# Editing an antibody against a Paragonimus CUB domain-containing protein

The site on this CUB domain-containing protein from Paragonimus posed a mixed chemical problem. Its strands offered nonpolar side chains, while its loops were rich in serine and threonine. An antibody Fv had to cover the first kind of surface without stranding the polar groups of the second. All structures and outcomes here were computed, not measured.

Target sequence: MHFSPVVKAQAECNNGVIASTSPITYPSIGNYPPNAFCNWRMEVAAGLRVKTTFSSVSIEPSTTPYNDFLLVFDGPTCTSAILAKITGSASPVVTSSDNNTSLMFISNGATQLTGFTASFASSKL

Starting Fv, the initial lead: VH: EVQLVESGGGLVQPGGSLRLSCAASGFTISSYAMHWVRQAPGKGLEWVASIEAKYGVKSYADSVKGRFTISADTSKNTAYLQMNSLRAEDTAVYYCAREAQYGGYYAGLGAFDYWGQGTLVTVSS VL: DIQMTQSPSSLSASVGDRVTITCRASQSIIFIFVAWYQQKPGKAPKLLIYSNSRLQSGVPSRFSGSRSGTDFTLTISSLQPEDFATYYCQQDSGFSPITFGQGTKVELK

Folding the sequences together gives this model.
């Protein structure tokens, strides 16, 4: 059975690890690989929200359908509502509606860049 | 205060060309992904093309690849759709639309929050 | 590519009715942006719901969106006279071209 990139990304959605420290830097060195699929889950105390600040974003720019992109989910899994799609050098500040945010990075292009840094903290807003 | 105004539609023979314009005000088009969406008379909506002017990246529906070119002139805050080799099935109202984004950052939400009024293109012999 | 099959194609309803419109994605996709639009004759579409269930600013709270698997639903909890229109779903998965459902015309009974 052949999986499309979309089906493959979906099948790996639940392998996220709760991040123990801020910030997350991906990749830790050099450029992200082609055909990457990585995810992260960030959780704060109940009753608080996750505020995520992106910096040093360098992801191959493209329009939909994307080559490389980073997704921000309003919840603990990739079935949660999607807050944003990030390519290029976009560096938003994203606040969840509850106490979890998850991220997913996907690359399928020939061009690999230096990725991103995500700093996260709890917020009442 | 956000406004999109399409122009350049009209009657054209098969094989002909037209250039549509989408003049934007109330926001800077280089900060957003811009799209063209068309609607044939009495029919549904069909996505045609996208541009992210900040990065100069573009995408097209298969039905228009090689015939249509999306572009932007950021100094005029205007997007364009150059339509060549027009066919009868290209007859439609053409809308330009802005992709919504998170928090004013270039982080797309995959939905179109503002649309122009549309411009009619009729391809008829 | 991902097709969105919208149902019903039309329905007749009275003011005050609860109306439900469904779009089904052609593929089993875990993450997807789904938006819902309202379009009145001679007018551009108006965004109602984005990111599957988020209400656009200025849209009445009687509109809501939800997802169950590959099924996406727009609900109008109590239909108002201004809600008679055609409704479209739209997907953006990031992996394939943006596509719209075929539309659902909501008419006064």
């Amino acid at each position: 059975m052949h999986f499309s990139p979309v089906v493959k990304a979906q099948a790996e959605c639940n392998n996220g690890v709760i991040a123990s420290t801020s910030p997350i830097t991906y990749p830790s060195i050099g450029n992200y690989p082609p055909n990457a699929f990585c995810n992260w889950r960030m959780e704060v105390a109940a009753g608080l929200r996750v505020k995520t600040t992106f910096s040093s974003v360098s992801i191959e720019p493209s329009t939909t359908p994307y080559n490389d992109f980073l997704l921000v989910f309003d919840g603990p899994t990739c079935t949660s509502a999607i807050l944003a799609k990030i390519t290029g050098s976009a560096s938003p500040v994203v606040t969840s509606s509850d106490n979890n945010t998850s991220l997913m990075f996907i690359s399928n292009g020939a061009t690999q860049l230096t990725g991103f840094t995500a700093s996260f903290a709890s917020s009442k807003l | 205060e956000v406004q999109l105004v399409e122009s350049g539609g009209g009657l054209v023979q098969p094989g002909g060309s037209l250039r549509l314009s989408c003049a934007a005000s109330g926001f800077t088009i280089s900060s957003y992904a811009m799209h063209w969406v068309r609607q044939a008379p009495g029919k549904g909506l069909e996505w045609v093309a996208s541009i992210e002017a900040k990065y100069g990246v573009k995408s097209y529906a298969d039905s228009v690849k090689g015939r249509f070119t999306i572009s932007a002139d950021t100094s005029k805050n205007t997007a364009y759709l150059q339509m060549n080799s027009l066919r009868a099935e290209d007859t439609a109202v053409y809308y330009c639309a802005r992709e919504a984004q998170y928090g004013g950052y270039y982080a797309g939400l995959g939905a179109f929050d503002y649309w122009g009024q549309g411009t009619l293109v009729t391809v008829s012999s | 590519d991902i097709q969105m099959t919208q149902s019903p194609s039309s329905l007749s309803a009275s003011v005050g009715d609860r109306v439900t419109i469904t779009c089904r994605a052609s593929q089993s996709i875990i993450f997807i942006f789904v938006a819902w639009y309202q379009q009145k004759p001679g007018k551009a579409p108006k965004l109602l719901i984005y990111s599957n269930s988020r209400l656009q600013s200025g849209v009445p709270s009687r509109f809501s969106g939800s997802r169950s698997g590959t099924d996406f639903t727009l609900t109008i909890s109590s239909l108002q006279p201004e809600d008679f229109a055609t409704y479209y779903c739209q997907q953006d998965s990031g992996f394939s071209p943006i596509t719209f459902g075929q539309g659902t015309k909501v008419e006064l009974k």

Residues are numbered sequentially along each chain, and those labelled heavy or light belong to the antibody.

## Round 1: heavy Y102V

Carrying heavy Y102V, the binder was predicted to match the current lead, which was retained. In CDR-H3, the tyrosine had rested on target V94 and hydrogen-bonded to the T95 backbone. Valine only grazed target L83, so those contacts appeared dispensable.

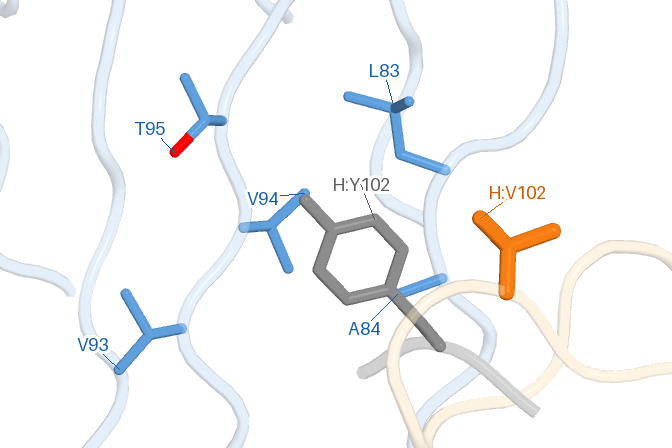
Heavy Y102V near target L83, V94 and T95, with the old side chain gray, the new one orange and target residues blue. These views use one predicted model apiece and draw its polar contacts as dashes; the discussion ignores those that don't recur across predictions.

## Round 2: heavy S59T, light I30M/S51F/F95D

With these edits in place, predicted binding was far weaker, and they were discarded. Heavy S59 had hydrogen-bonded to target T63 and T64, and light S51 to the target I82 backbone. Light I30 had touched target C13 and C78, and light F95 target F69 and I106. No reliable pose emerged. Losing a hydroxyl or putting charge against nonpolar surface could be costly, but no edit was isolated.

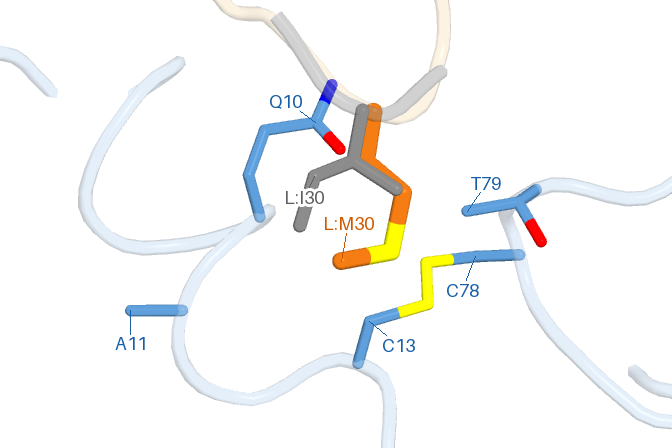
Light I30M, overlaid on the earlier pose, near target C13, C78 and T79.

## Round 3: heavy V57E

In this binder, heavy V57E sharply reduced predicted binding and was rejected. The CDR-H2 valine had lain against target P61, S62 and T63. The variant could not be placed with confidence, perhaps because this uncharged loop offered little compensation for burying a carboxylate.

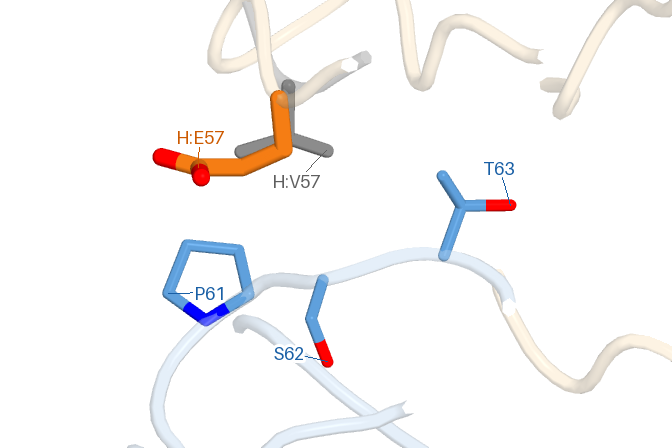
Heavy V57E beside target P61, S62 and T63.

## Round 4: heavy S50Q/Y55K, light F31L/I32V

The modelled interface after these edits was far less stable, so the lead stood. Heavy S50 had touched target T63, while heavy Y55 had covered target P61 and G88 and hydrogen-bonded to S89. Light F31 had occupied a hydrophobic patch including target F69, F73, M104 and I106, whereas light I32 hardly reached target I82. The variant's pose was uncertain. Removing two well-connected aromatic rings was a plausible cause, though unproven.

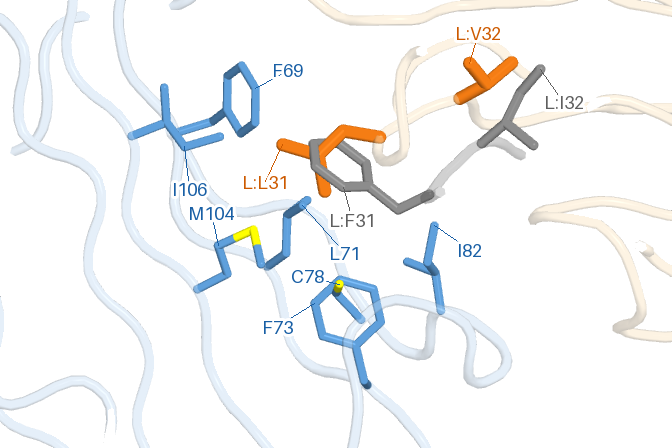
Light F31L/I32V near target F69, F73, I82, M104 and I106.

## Round 5: heavy G108P

Heavy G108P was expected to weaken the complex and was dropped. The CDR-H3 glycine had shared a backbone hydrogen bond with target K85, while proline merely brushed target Y66 and K85. Proline lacks an amide hydrogen and restricts the backbone, and either property might have hurt.

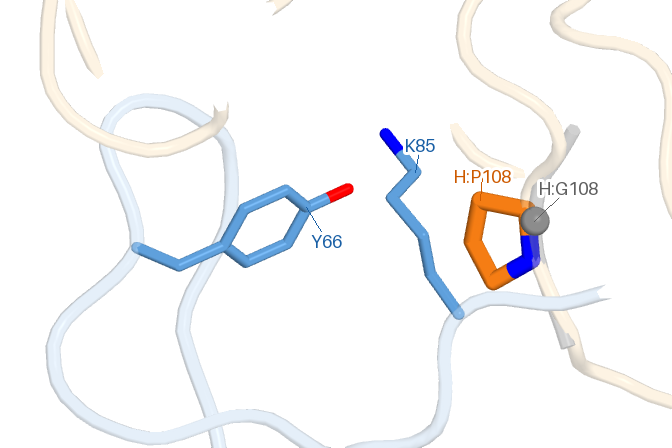
Heavy G108P near target Y66 and K85.

## Round 6: light I30F

Carrying light I30F, the binder had about the same predicted strength as the current lead and did not replace it. In CDR-L1, isoleucine had touched target C13 and C78. Phenylalanine kept C78 and reached target F3, P5, F37 and M104, yet broader contact brought no evident benefit.

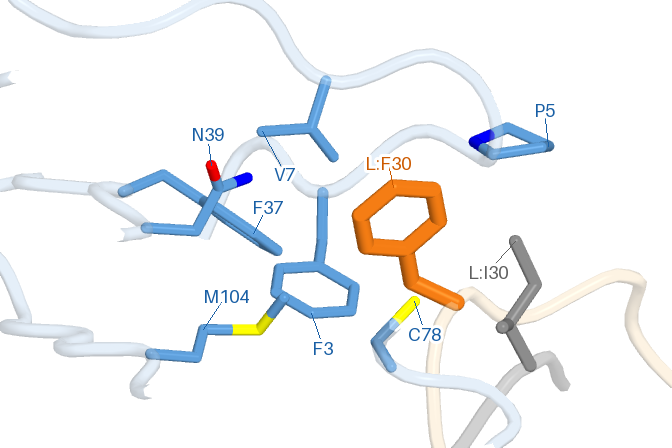
Light I30F among target F3, P5, F37, C78 and M104.

## Round 7: heavy K54Y/Y105N, light F95P/I98L

With these edits in place, predicted binding was stronger, and the variant became the current lead. Heavy position 54 gave up a marginal contact with target S89, while heavy N105, like the tyrosine, rested on target P92. In CDR-L3, light P95 kept target F69 but lost I106. Light L98 still packed against target T64 and added a hydrogen bond to it through the backbone.

Heavy W47 also reached target T64. Meanwhile, the salt bridge from heavy E99 to target K85 disappeared, as did the hydrogen bond from light D92 to target T64. A better fit around that threonine may have helped, but the credit belonged to the whole set.

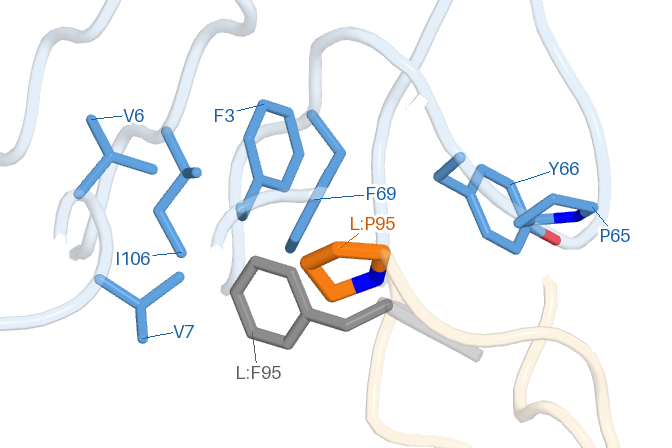
Light F95P near target P65, Y66, F69 and I106.

## Round 8: light P95L

In this binder, light P95L did not alter predicted binding, so proline stayed. Both residues contacted target F69, suggesting that either nonpolar side chain sufficed. Light D92 regained its bond to target T64, while heavy W47, light P97 and light L98 lost interactions with target T64 or P65.

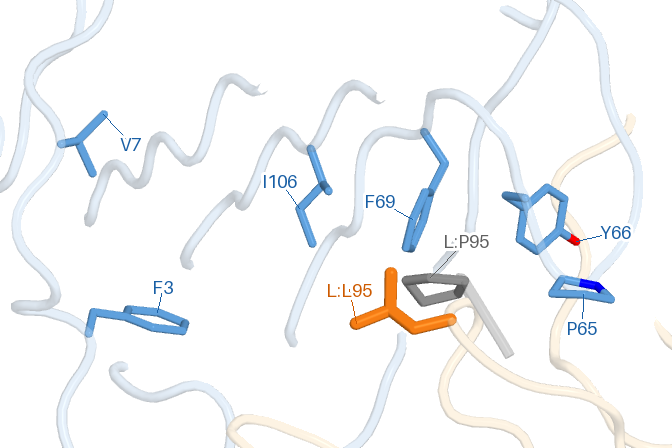
Light P95L near target P65, Y66, F69 and I106.

## Round 9: light I30L

The modelled interface after light I30L was about as stable as before, and isoleucine was kept. Both isomers lay against target C78. Together with the phenylalanine result, this suggested a position tolerant of different hydrophobic shapes.

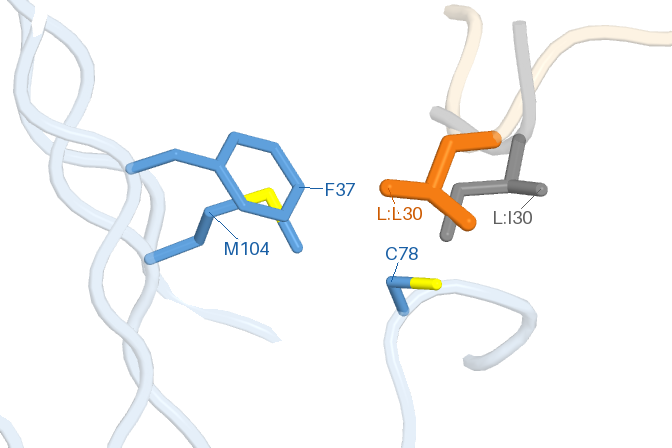
Light I30L near target F37, C78 and M104.

## Round 10: heavy Y102K

Heavy Y102K was expected to leave the complex's strength unchanged and was not adopted. Contact shifted from target V94 to L83, and light S51 picked up target A81. With tyrosine, valine and lysine performing alike, the position seemed to demand no particular chemistry.

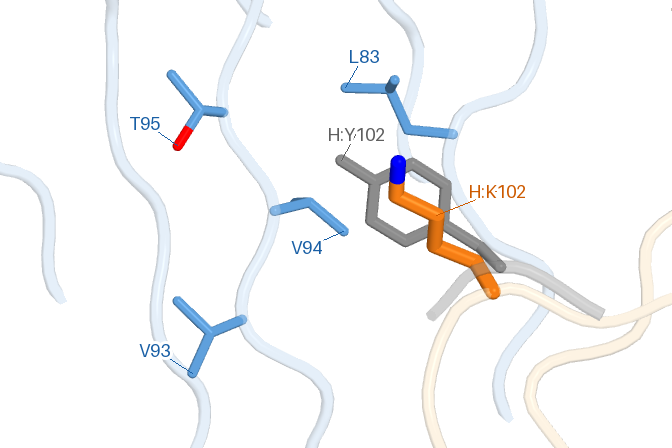
Heavy Y102K near target L83, V94 and T95.

## Round 11: light S96Y

Carrying light S96Y, the binder was predicted to interact far more weakly, and the edit was rejected. The CDR-L3 serine had only skimmed target T64 and P65, and tyrosine yielded no dependable pose. The ring may have crowded the target loop or distorted its own: slight contact need not mean spare room.

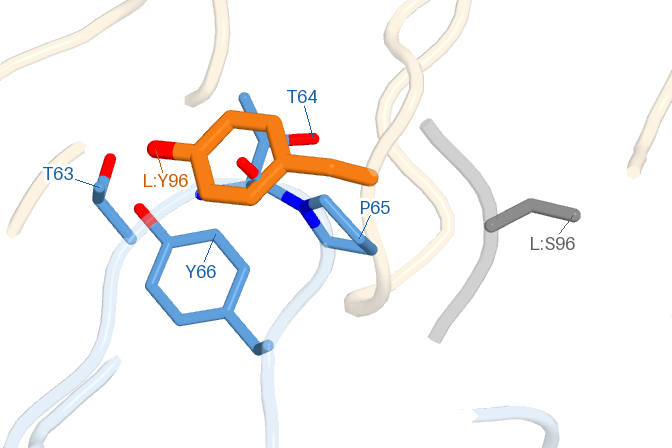
Light S96Y, overlaid on the earlier pose, near target T63, T64, P65 and Y66.

## Round 12: light P97A

With light P97A in place, predicted binding was about the same, and the lead was unchanged. Alanine preserved the contact with target P65, so the proline ring appeared unnecessary.

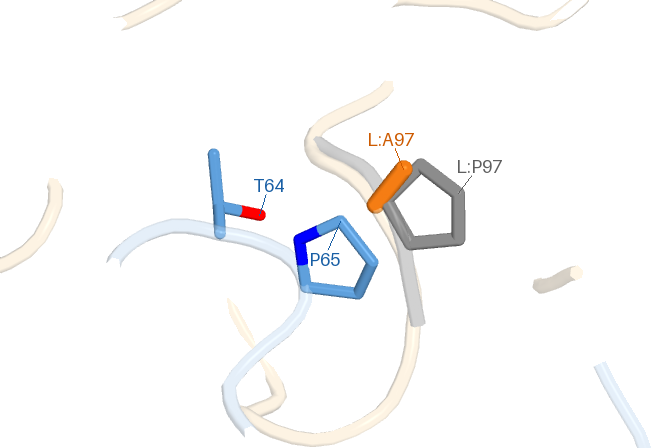
Light P97A beside target T64 and P65.

## Round 13: light F33H

In this binder, light F33H boosted predicted binding and entered the lead. The CDR-L1 phenylalanine had contacted target L71 and I82. Histidine packed against target F73, A81 and I82 and hydrogen-bonded to the S80 backbone. Light S51 gained target A81, while light F31 lost target F69. A ring able both to pack and to hydrogen-bond probably suited this boundary between strand and loop.

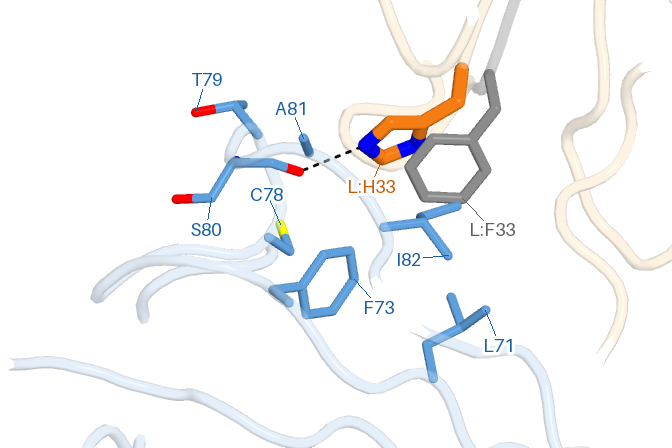
Light F33H near target L71, F73, S80, A81 and I82.

## Round 14: heavy A111Y

The modelled interface after heavy A111Y was more stable, and the edit was kept. Neither residue at this CDR-H3 position made steady target contact. Heavy S50 exchanged packing for a hydrogen bond with target T63, which heavy V57 now touched. Heavy Y102 replaced heavy A107 against target A84, and heavy G108 lost its backbone bond with target K85. The effect was presumably indirect, and the contacts did not settle its cause.

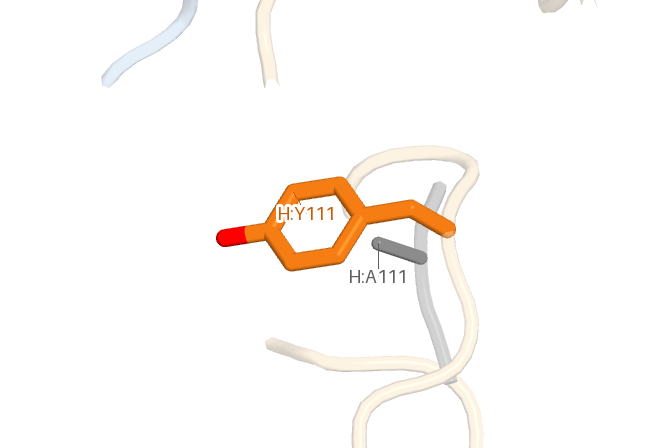
Heavy A111Y, with no target residue close enough to be drawn.

## The resulting design

The best design combined heavy K54Y/Y105N/A111Y with light F33H/F95P/I98L. It had a confidently modelled interface and far stronger predicted binding than the start.

Final sequence: VH: EVQLVESGGGLVQPGGSLRLSCAASGFTISSYAMHWVRQAPGKGLEWVASIEAYYGVKSYADSVKGRFTISADTSKNTAYLQMNSLRAEDTAVYYCAREAQYGGNYAGLGYFDYWGQGTLVTVSS VL: DIQMTQSPSSLSASVGDRVTITCRASQSIIFIHVAWYQQKPGKAPKLLIYSNSRLQSGVPSRFSGSRSGTDFTLTISSLQPEDFATYYCQQDSGPSPLTFGQGTKVELK

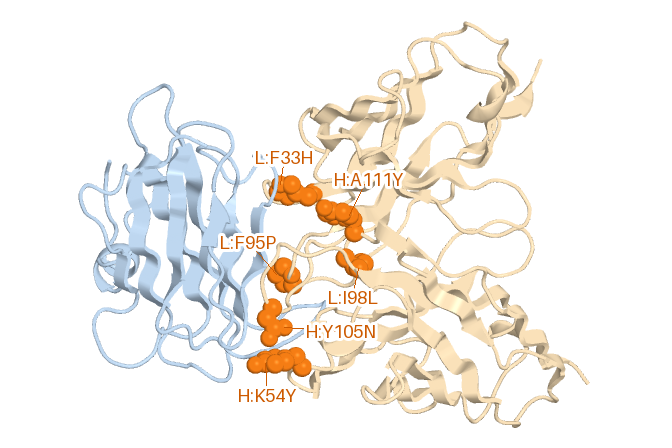
The whole complex, with the target pale blue, the binder pale orange and side chains differing from the start as orange spheres.

## What the target wants from a binder

The predictions favored nonpolar cover for the strands, with light F31 on target F37, M104 and I106, and proline or leucine at light 95 on target F69. Beside this patch, they preferred histidine to phenylalanine at light 33, where it bonded to the target S80 backbone. Light R54 and D92 retained salt bridges to target D74 and K85, though neither was tested by editing.

The target loop from P61 to Y66 was held by the packing of heavy W47, Y55 and V57 and light L98, and by hydrogen bonds from the small heavy S50 and S59 side chains and the light G94 backbone. Heavy 102 and light 30 and 97 tolerated their single substitutions without gain.

The predictions argued against negative charge at heavy 57, proline at heavy 108 and a bulky ring at light 96. They favored matching local chemistry over simply adding contacts, and tyrosine over alanine at heavy 111, away from the target itself.